Editing a nanobody against a Thermoprotei metal-binding protein

A loop leucine, surrounded by nanobody side chains in the starting model, was the most distinctive residue of the site on this target, a metal-binding protein from Thermoprotei. Every structure and binding outcome here was predicted by computer, and none was measured.

Target sequence: MQKWVQKMVRSARQYYKLCPYFDKKTLQCFLKLGGKCDRDGRFDTCHVFVEFLQSKYVEYKSKKRVLPMDFLDVTV

Starting nanobody: QLQLVESGGGLVQAGGSLRLSCTASGSPFMMGWFRQGPGKEREFVAYITTSSGTTYYADSVKGRFTISRDNAKNTLYLQMNSLKSEDTAVYYCAALSLDGVRKKVWGKGTRVTVSS

Here is the predicted structure of the unmutated complex.
């Protein structure tokens, strides 16, 4: 797991108990195109959540943008 | 800005095959296919993750449809085999923009007609 991604998972855990992309009412995950979450909203080892962060890392590097230091700045 | 262009729709006889393509102009995170049949609501067909290639299918297409992705071409495919009349629909490519993952981005759709 990329070092920055690990940092963002740790940062996100400081703000959220349940995955920020999990809808508790519908049990759907925004990151799965609205598909059902199979982890009851747990995200620290969620493959989909980690893939999202890895995709953001690649995007930031490809666009020569400064990597955010806090998860809240990733989701803007 | 993420944009999606579908192609490959057409008329096909029942039991036949067709391959749909969707080319993305941007950095998609998660890509998938939805479809809307006559008089029906848009329904999920399949998705694929852009990194690991993990796939998921609706029960109605499982075993007949295969979703895949060519990362170098930024292109999503849907191979549709053993087509049935109930597969007749407008097929929509959908994806998540990395800058707005709470809102799906949609293509304009490509029409598939399965004749008996």
């Amino acid at each position: 797991m990329q070092k920055w991604v690990q940092k963002m998972v740790r940062s996100a855990r400081q703000y959220y108990k349940l995955c920020p992309y999990f809808d508790k009412k519908t049990l759907q995950c925004f990151l799965k195109l609205g598909g059902k979450c199979d982890r009851d909203g747990r995200f620290d080892t969620c493959h989909v959540f980690v893939e999202f962060l890895q995709s953001k890392y690649v995007e930031y590097k490809s666009k020569k943008r400064v990597l955010p230091m806090d998860f809240l700045d990733v989701t803007v | 800005q993420l944009q999606l262009v579908e192609s490959g729709g057409g008329l096909v006889q029942a039991g036949g095959s067709l391959r749909l393509s969707c080319t993305a102009s941007g950095s998609p995170f998660m890509m998938g296919w939805f479809r809307q049949g006559p008089g029906k609501e848009r329904e999920f067909v399949a998705y694929i993750t852009t990194s690991s290639g993990t796939t998921y299918y609706a029960d109605s297409v499982k075993g007949r449809f295969t979703i895949s992705r060519d990362n170098a071409k930024n292109t999503l495919y849907l191979q549709m085999n053993s087509l049935k009349s109930e597969d007749t629909a407008v097929y929509y490519c959908a994806a998540l923009s990395l800058d707005g993952v709470r809102k799906k981005v949609w293509g304009k759709g490509t029409r598939v007609t399965v004749s008996s």

Numbering ran sequentially along each chain, without an antibody scheme. The leucine, target Leu33, shared its loop with Phe30, Leu31 and Lys32. The site also included loop residues Pro20 and Tyr21 and a helical face from Val48 to Glu59. Each trial was compared with the parent sequence, the best design up to that point, and its edits were kept only where stated.

Trial 1. The binder edit p.Arg102Tyr gave a large predicted loss. Arg102 had hydrogen-bonded to the backbone of target Pro20 and lain against Tyr21 and Phe30, whereas the variant could not be placed reliably. A rigid ring probably could not reproduce arginine's flexible reach and hydrogen-bonding tip.

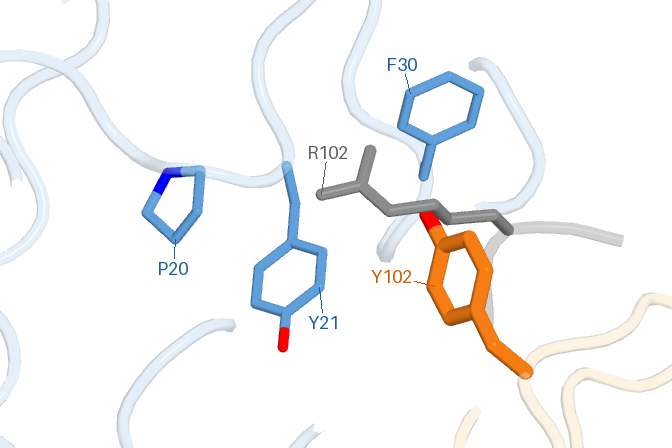
The p.Arg102Tyr variant is laid onto the parent's pose near target Pro20, Tyr21 and Phe30, with the old side chain gray, the new one orange and target residues blue. These views use one predicted model apiece and draw its polar contacts as dashes; the text follows the consensus of the predictions, so the two can differ.

Trial 2. With p.Ala95Lys, the modelled interaction became much weaker. Ala95 had only grazed target Leu33, and no dependable binding arrangement emerged with lysine. A long, charged side chain may have fitted poorly beside that nonpolar residue.

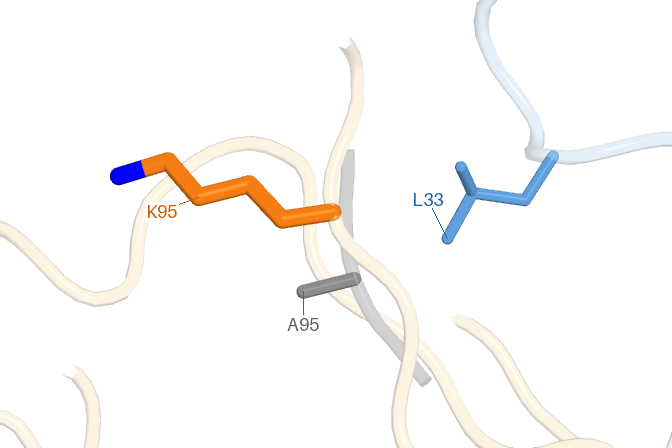
The edit p.Ala95Lys is shown beside target Leu33.

Trial 3. Together, p.Met30Ile and p.Ser51Leu outperformed the parent sequence in silico, and both were kept. Ile30 retained methionine's contact with target Leu33 and added Lys32. Ser51 had scarcely reached target Glu51, while Leu51 rested against Gln54 on the helix. Added packing plausibly helped, though neither edit was tested alone.

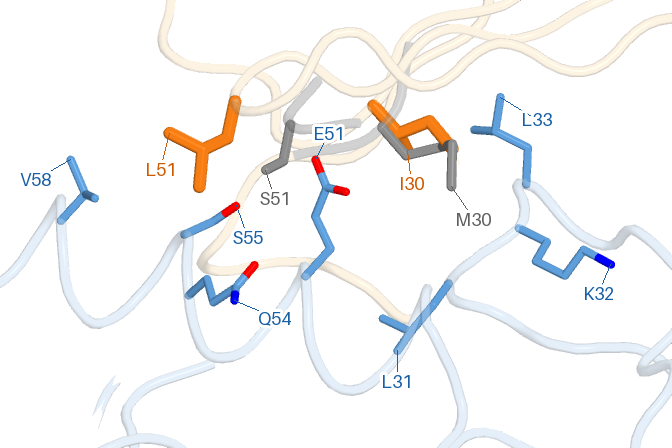
The edits p.Met30Ile and p.Ser51Leu appear with target Lys32, Leu33, Glu51 and Gln54.

Trial 4. The edit p.Ala94Tyr underperformed severely in silico. Ala94 had made marginal contact with target Leu33, and the variant had no trustworthy pose, suggesting too little room for a ring.

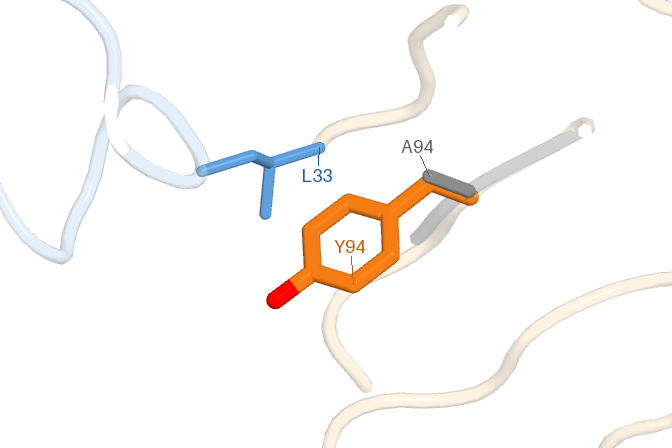
The edit p.Ala94Tyr is drawn with target Leu33.

Trial 5. Combining p.Phe29Tyr with p.Leu51Ile weakened the modelled interaction. Phe29 had touched target Leu31, Glu51, Phe52 and Ser55, of which tyrosine kept only Phe52 and Ser55. Binder residue 51 shifted from target Gln54 to Ser55. The added hydroxyl may have suited this partly nonpolar patch poorly, but either edit could have been responsible.

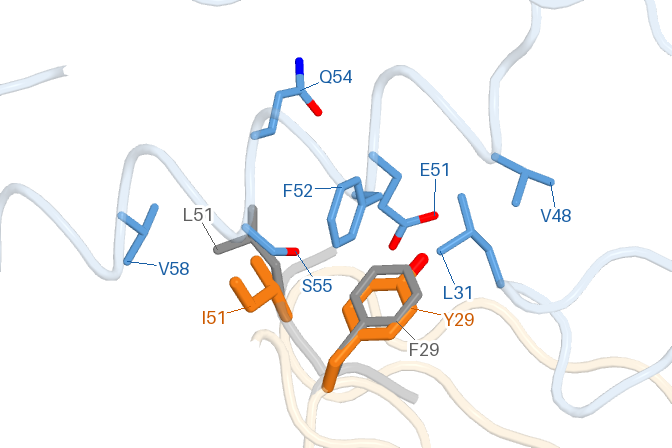
The edits p.Phe29Tyr and p.Leu51Ile are shown among target Leu31, Glu51, Phe52, Gln54 and Ser55.

Trial 6. For p.Leu96Phe, the predicted loss was large. Leu96 had sat against target Leu31 and Leu33, while phenylalanine met Phe30, Leu31 and Phe52. The new aromatic neighbours apparently did not compensate for leaving Leu33.

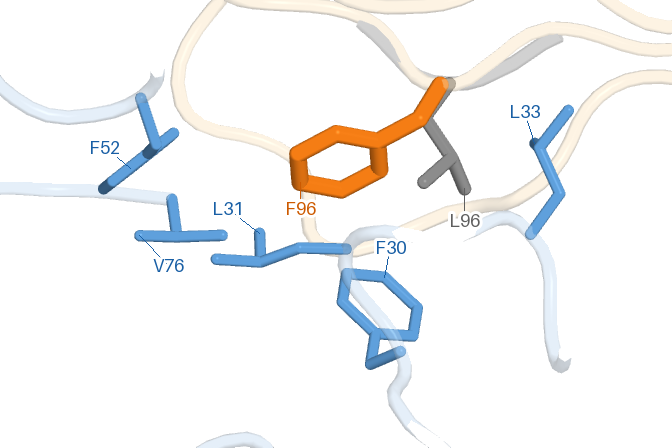
The edit p.Leu96Phe appears with target Phe30, Leu31, Leu33 and Phe52.

Trial 7. The pair p.Ile30Thr and p.Gly32Arg made the modelled interaction far weaker. Ile30 had packed against target Lys32 and Leu33, and Gly32 had just brushed Leu33. The variant could not be positioned with confidence. Both edits brought polarity toward the leucine, and arginine may also have crowded it.

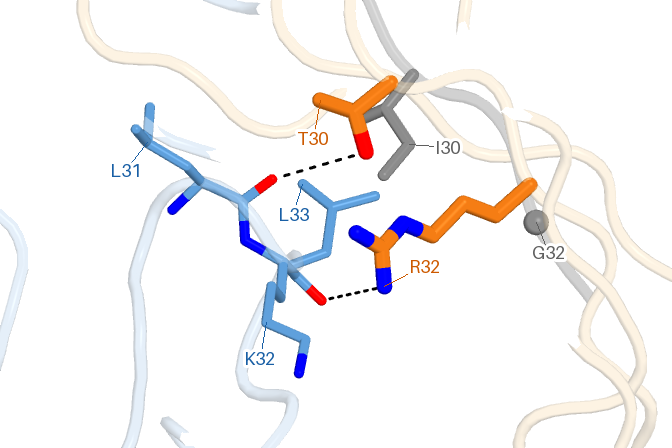
The edits p.Ile30Thr and p.Gly32Arg are drawn near target Leu31, Lys32 and Leu33.

Trial 8. On its own, p.Gly32Tyr produced a large predicted loss. Glycine's faint contact with target Leu33 gave way to an uncertain pose. Tyrosine is uncharged, so bulk or lost backbone freedom was the likelier problem it shared with arginine.

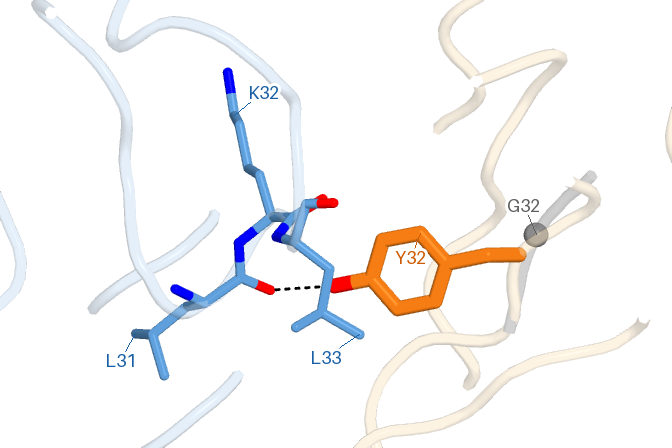
The edit p.Gly32Tyr is shown near target Leu31, Lys32 and Leu33.

Trial 9. A variant carrying p.Phe29Met and p.Asp99Trp greatly underperformed in silico. Phe29 had bridged target Leu31 and the helix around Phe52, while Asp99 had only skimmed target Val76. No convincing complex was predicted afterward. Losing the flat ring may have mattered, but its effect could not be separated from that of the bulky tryptophan.

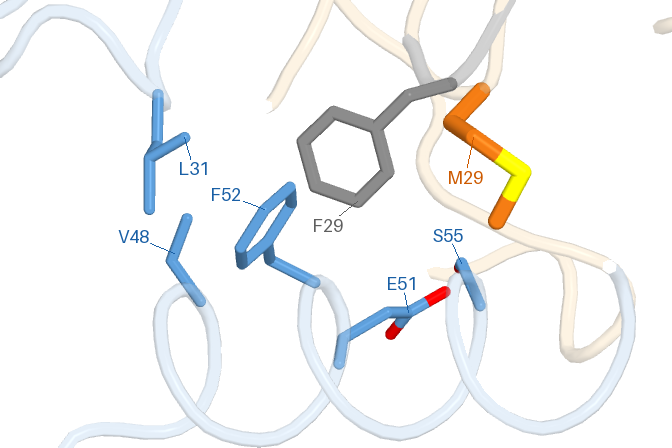
The variant with p.Phe29Met is laid onto the parent's pose beside target Leu31, Glu51, Phe52 and Ser55.

Trial 10. After p.Tyr47Asp, the modelled interaction was essentially unchanged, and the parent sequence stayed. Tyr47 had leaned on target Lys32. Aspartate instead contacted Leu33 and hydrogen-bonded to its backbone, while binder Phe44 gained contact with target Leu33 and Gly34. The exchange appeared roughly even.

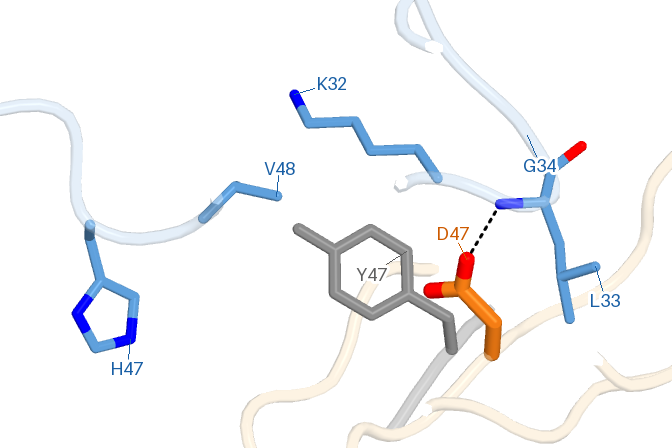
The edit p.Tyr47Asp appears with target Lys32, Leu33 and Gly34.

Trial 11. The edit p.Leu96Met brought a predicted loss. Methionine kept the contact with target Leu31 but, like phenylalanine, gave up Leu33. Leucine's branched shape therefore seemed to matter beyond its nonpolar character.

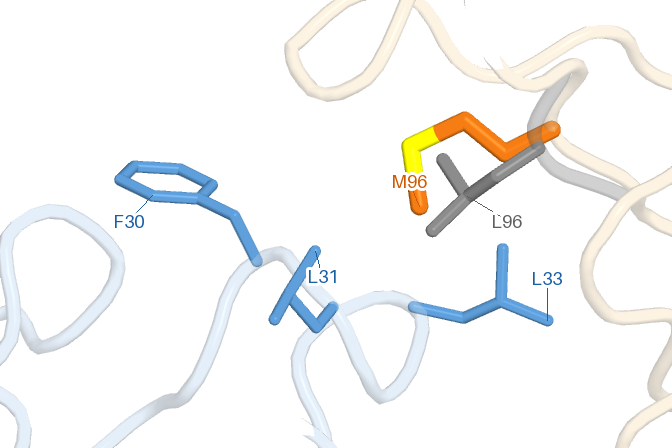
The edit p.Leu96Met is drawn beside target Phe30, Leu31 and Leu33.

Trial 12. With p.Ile30Ala and p.Asp99Phe, the design underperformed in silico. Ala30 lost isoleucine's packing on target Lys32 and Leu33 and hardly reached Leu31. Phe99 exchanged a glancing contact with target Val76 for packing against Glu59. Binder Tyr47 also gained target Leu33, and binder Thr54 hydrogen-bonded to target Glu51. These additions perhaps failed to offset the looser hold on the loop.

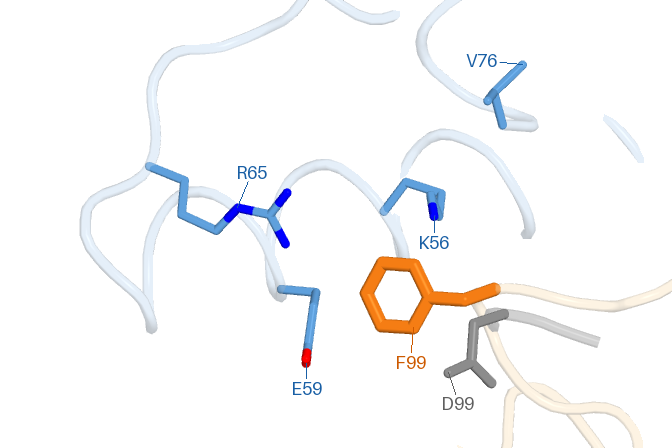
The edit p.Asp99Phe is shown with target Lys56, Glu59, Arg65 and Val76.

Trial 13. Pairing p.Thr49Phe with p.Val101Pro strengthened the modelled interaction, and both entered the parent sequence. Phe49 gave up threonine's hydrogen bond to target Glu51 but still packed there and added Val48. Pro101 kept valine's contacts with target Tyr21 and Phe52, though not Leu31, and binder Asp99 gained a salt bridge to target Lys56. Broader helix coverage, a stiffer binder loop or both could have explained the gain.

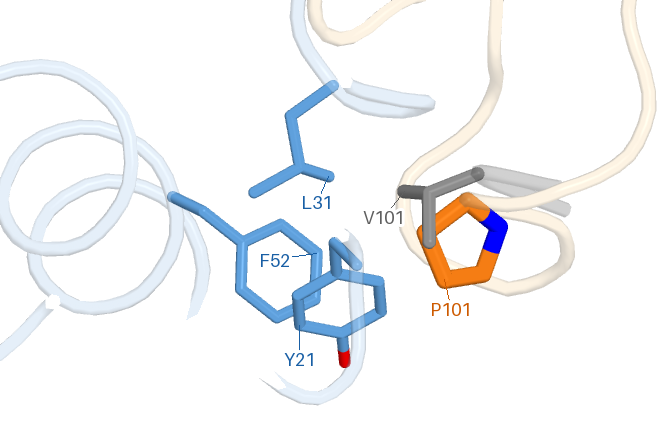
The edit p.Val101Pro appears beside target Tyr21, Leu31 and Phe52.

Trial 14. The edits p.Ala94Leu and p.Leu98Asn led to a large predicted loss. Leu98 had lain along target Phe52, Ser55, Lys56 and Glu59, with a backbone hydrogen bond to Lys56, whereas asparagine held no lasting contact. The binder's Asp99 salt bridge and Pro101 packing vanished too. Leu94 met target Leu33 more fully than alanine had, and binder Leu96 gained target Phe30, but this seemed poor compensation for a loop that had let go.

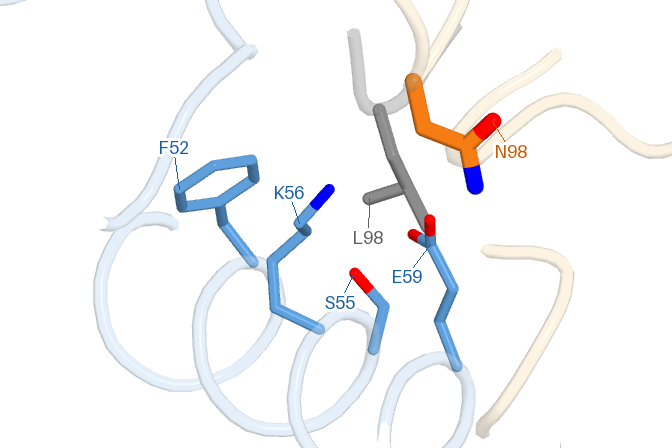
The edit p.Leu98Asn is drawn with target Phe52, Ser55, Lys56 and Glu59.

Trial 15. With p.Phe49Glu and p.Arg102Ser, the modelled interaction grew much weaker, and the pose changed. Glu49 left target Val48 and Glu51 and merely brushed Leu33, while Ser102 kept none of arginine's contacts with target Pro20, Tyr21 and Phe30. Repulsion from target Glu51 and serine's short reach were both plausible causes.

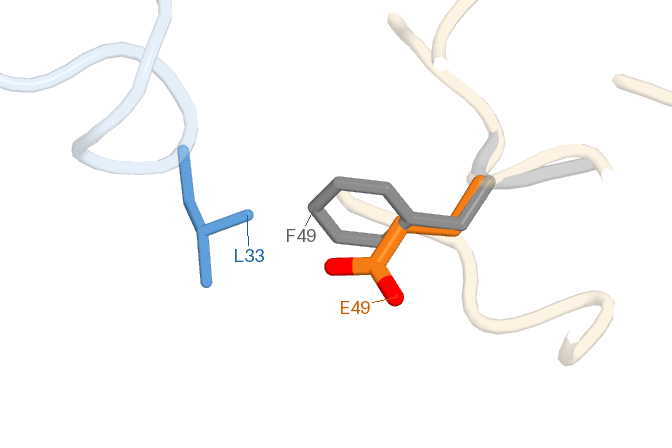
The edit p.Phe49Glu is shown near target Leu33, with the old binder laid onto the new pose.

Trial 16. Introducing p.Phe29Val and p.Leu51Val caused a steep predicted loss. Phe29 had spanned the target's loop and helix, and Leu51 had covered target Gln54, Ser55 and Val58. The variant found no reliable pose, possibly because the shorter valines could not reach those surfaces.

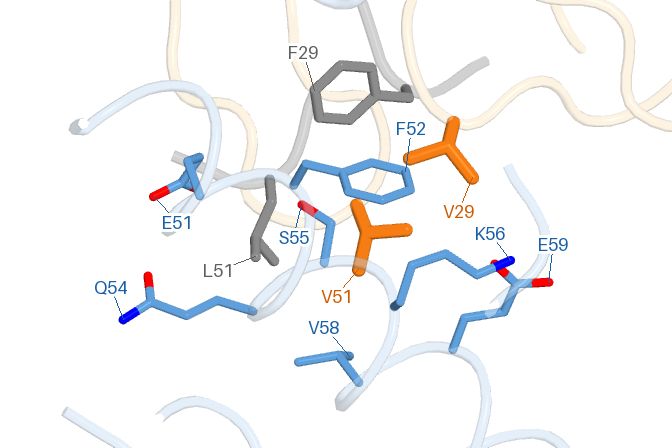
The edits p.Phe29Val and p.Leu51Val appear with target Phe52, Gln54, Ser55 and Val58.

Trial 17. The combination of p.Ala94Phe and p.Pro101Ile underperformed by a wide margin in silico. Phe94 pressed on target Leu33, which alanine had only grazed, and Ile101 added target Leu31 and Val76 to proline's contacts. Binder Tyr47 gained Leu33 as well. However, binder Ile30, Phe34 and Leu96 lost target Lys32, Leu33 and Leu31, respectively. Bulk at position 94 may have disturbed the surrounding fit, consistent with the other enlargements there.

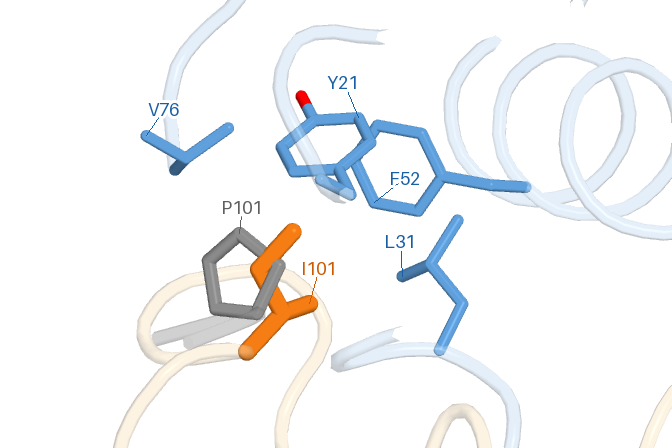
The edit p.Pro101Ile is drawn among target Tyr21, Leu31, Phe52 and Val76.

Trial 18. The edit p.Pro28Thr yielded a predicted gain and was kept. Neither proline nor threonine touched the target consistently, so the contacts did not explain the result.

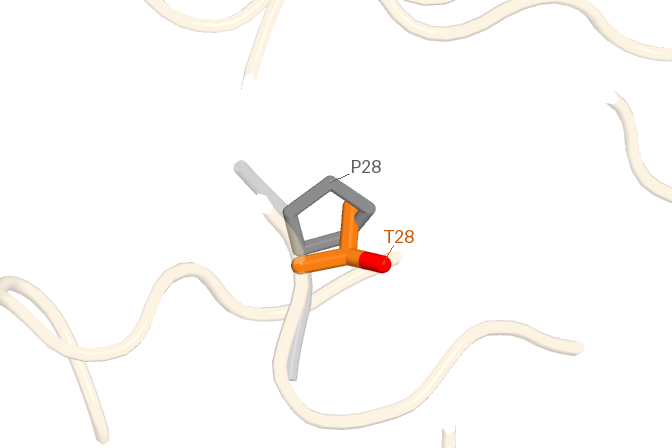
The edit p.Pro28Thr is shown with no target residue close enough to draw.

The best design came from trial 18 and carried p.Pro28Thr, p.Met30Ile, p.Thr49Phe, p.Ser51Leu and p.Val101Pro. It far outperformed the starting nanobody in silico, with a confidently predicted interface.

Final nanobody: QLQLVESGGGLVQAGGSLRLSCTASGSTFIMGWFRQGPGKEREFVAYIFTLSGTTYYADSVKGRFTISRDNAKNTLYLQMNSLKSEDTAVYYCAALSLDGPRKKVWGKGTRVTVSS

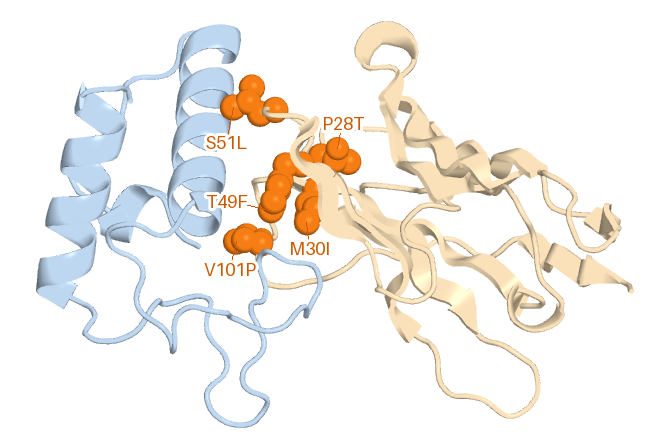
The whole final complex shows the target in pale blue, the binder in pale orange and the side chains that differ from the start as orange spheres.

Around the target's Leu31 to Leu33 loop, the predictions favored closely fitted nonpolar side chains: branched Ile30 and Leu96 on the binder, supported by Phe34. Binder position 47 tolerated either tyrosine or aspartate. Along the target helix, they favored a binder with aromatic Phe29 and Phe49 and aliphatic Leu51 and Leu98, with Ser52 hydrogen-bonding to target Glu51 and Asp99 pairing with target Lys56. Near target Tyr21, they favored compact Pro101 and long, hydrogen-bonding Arg102, and away from the contacts they preferred Thr28 to proline. Several of these preferences rested on paired edits, and those for Phe34 and Ser52 on contacts alone.

The predictions disfavored enlarging binder Gly32, Ala94 or Ala95, or replacing Leu96 or Arg102. They also went against pairs of edits that shortened the main packing side chains or made them polar. Overall, they favored extending nonpolar coverage of the helix while preserving the fit around target Leu33.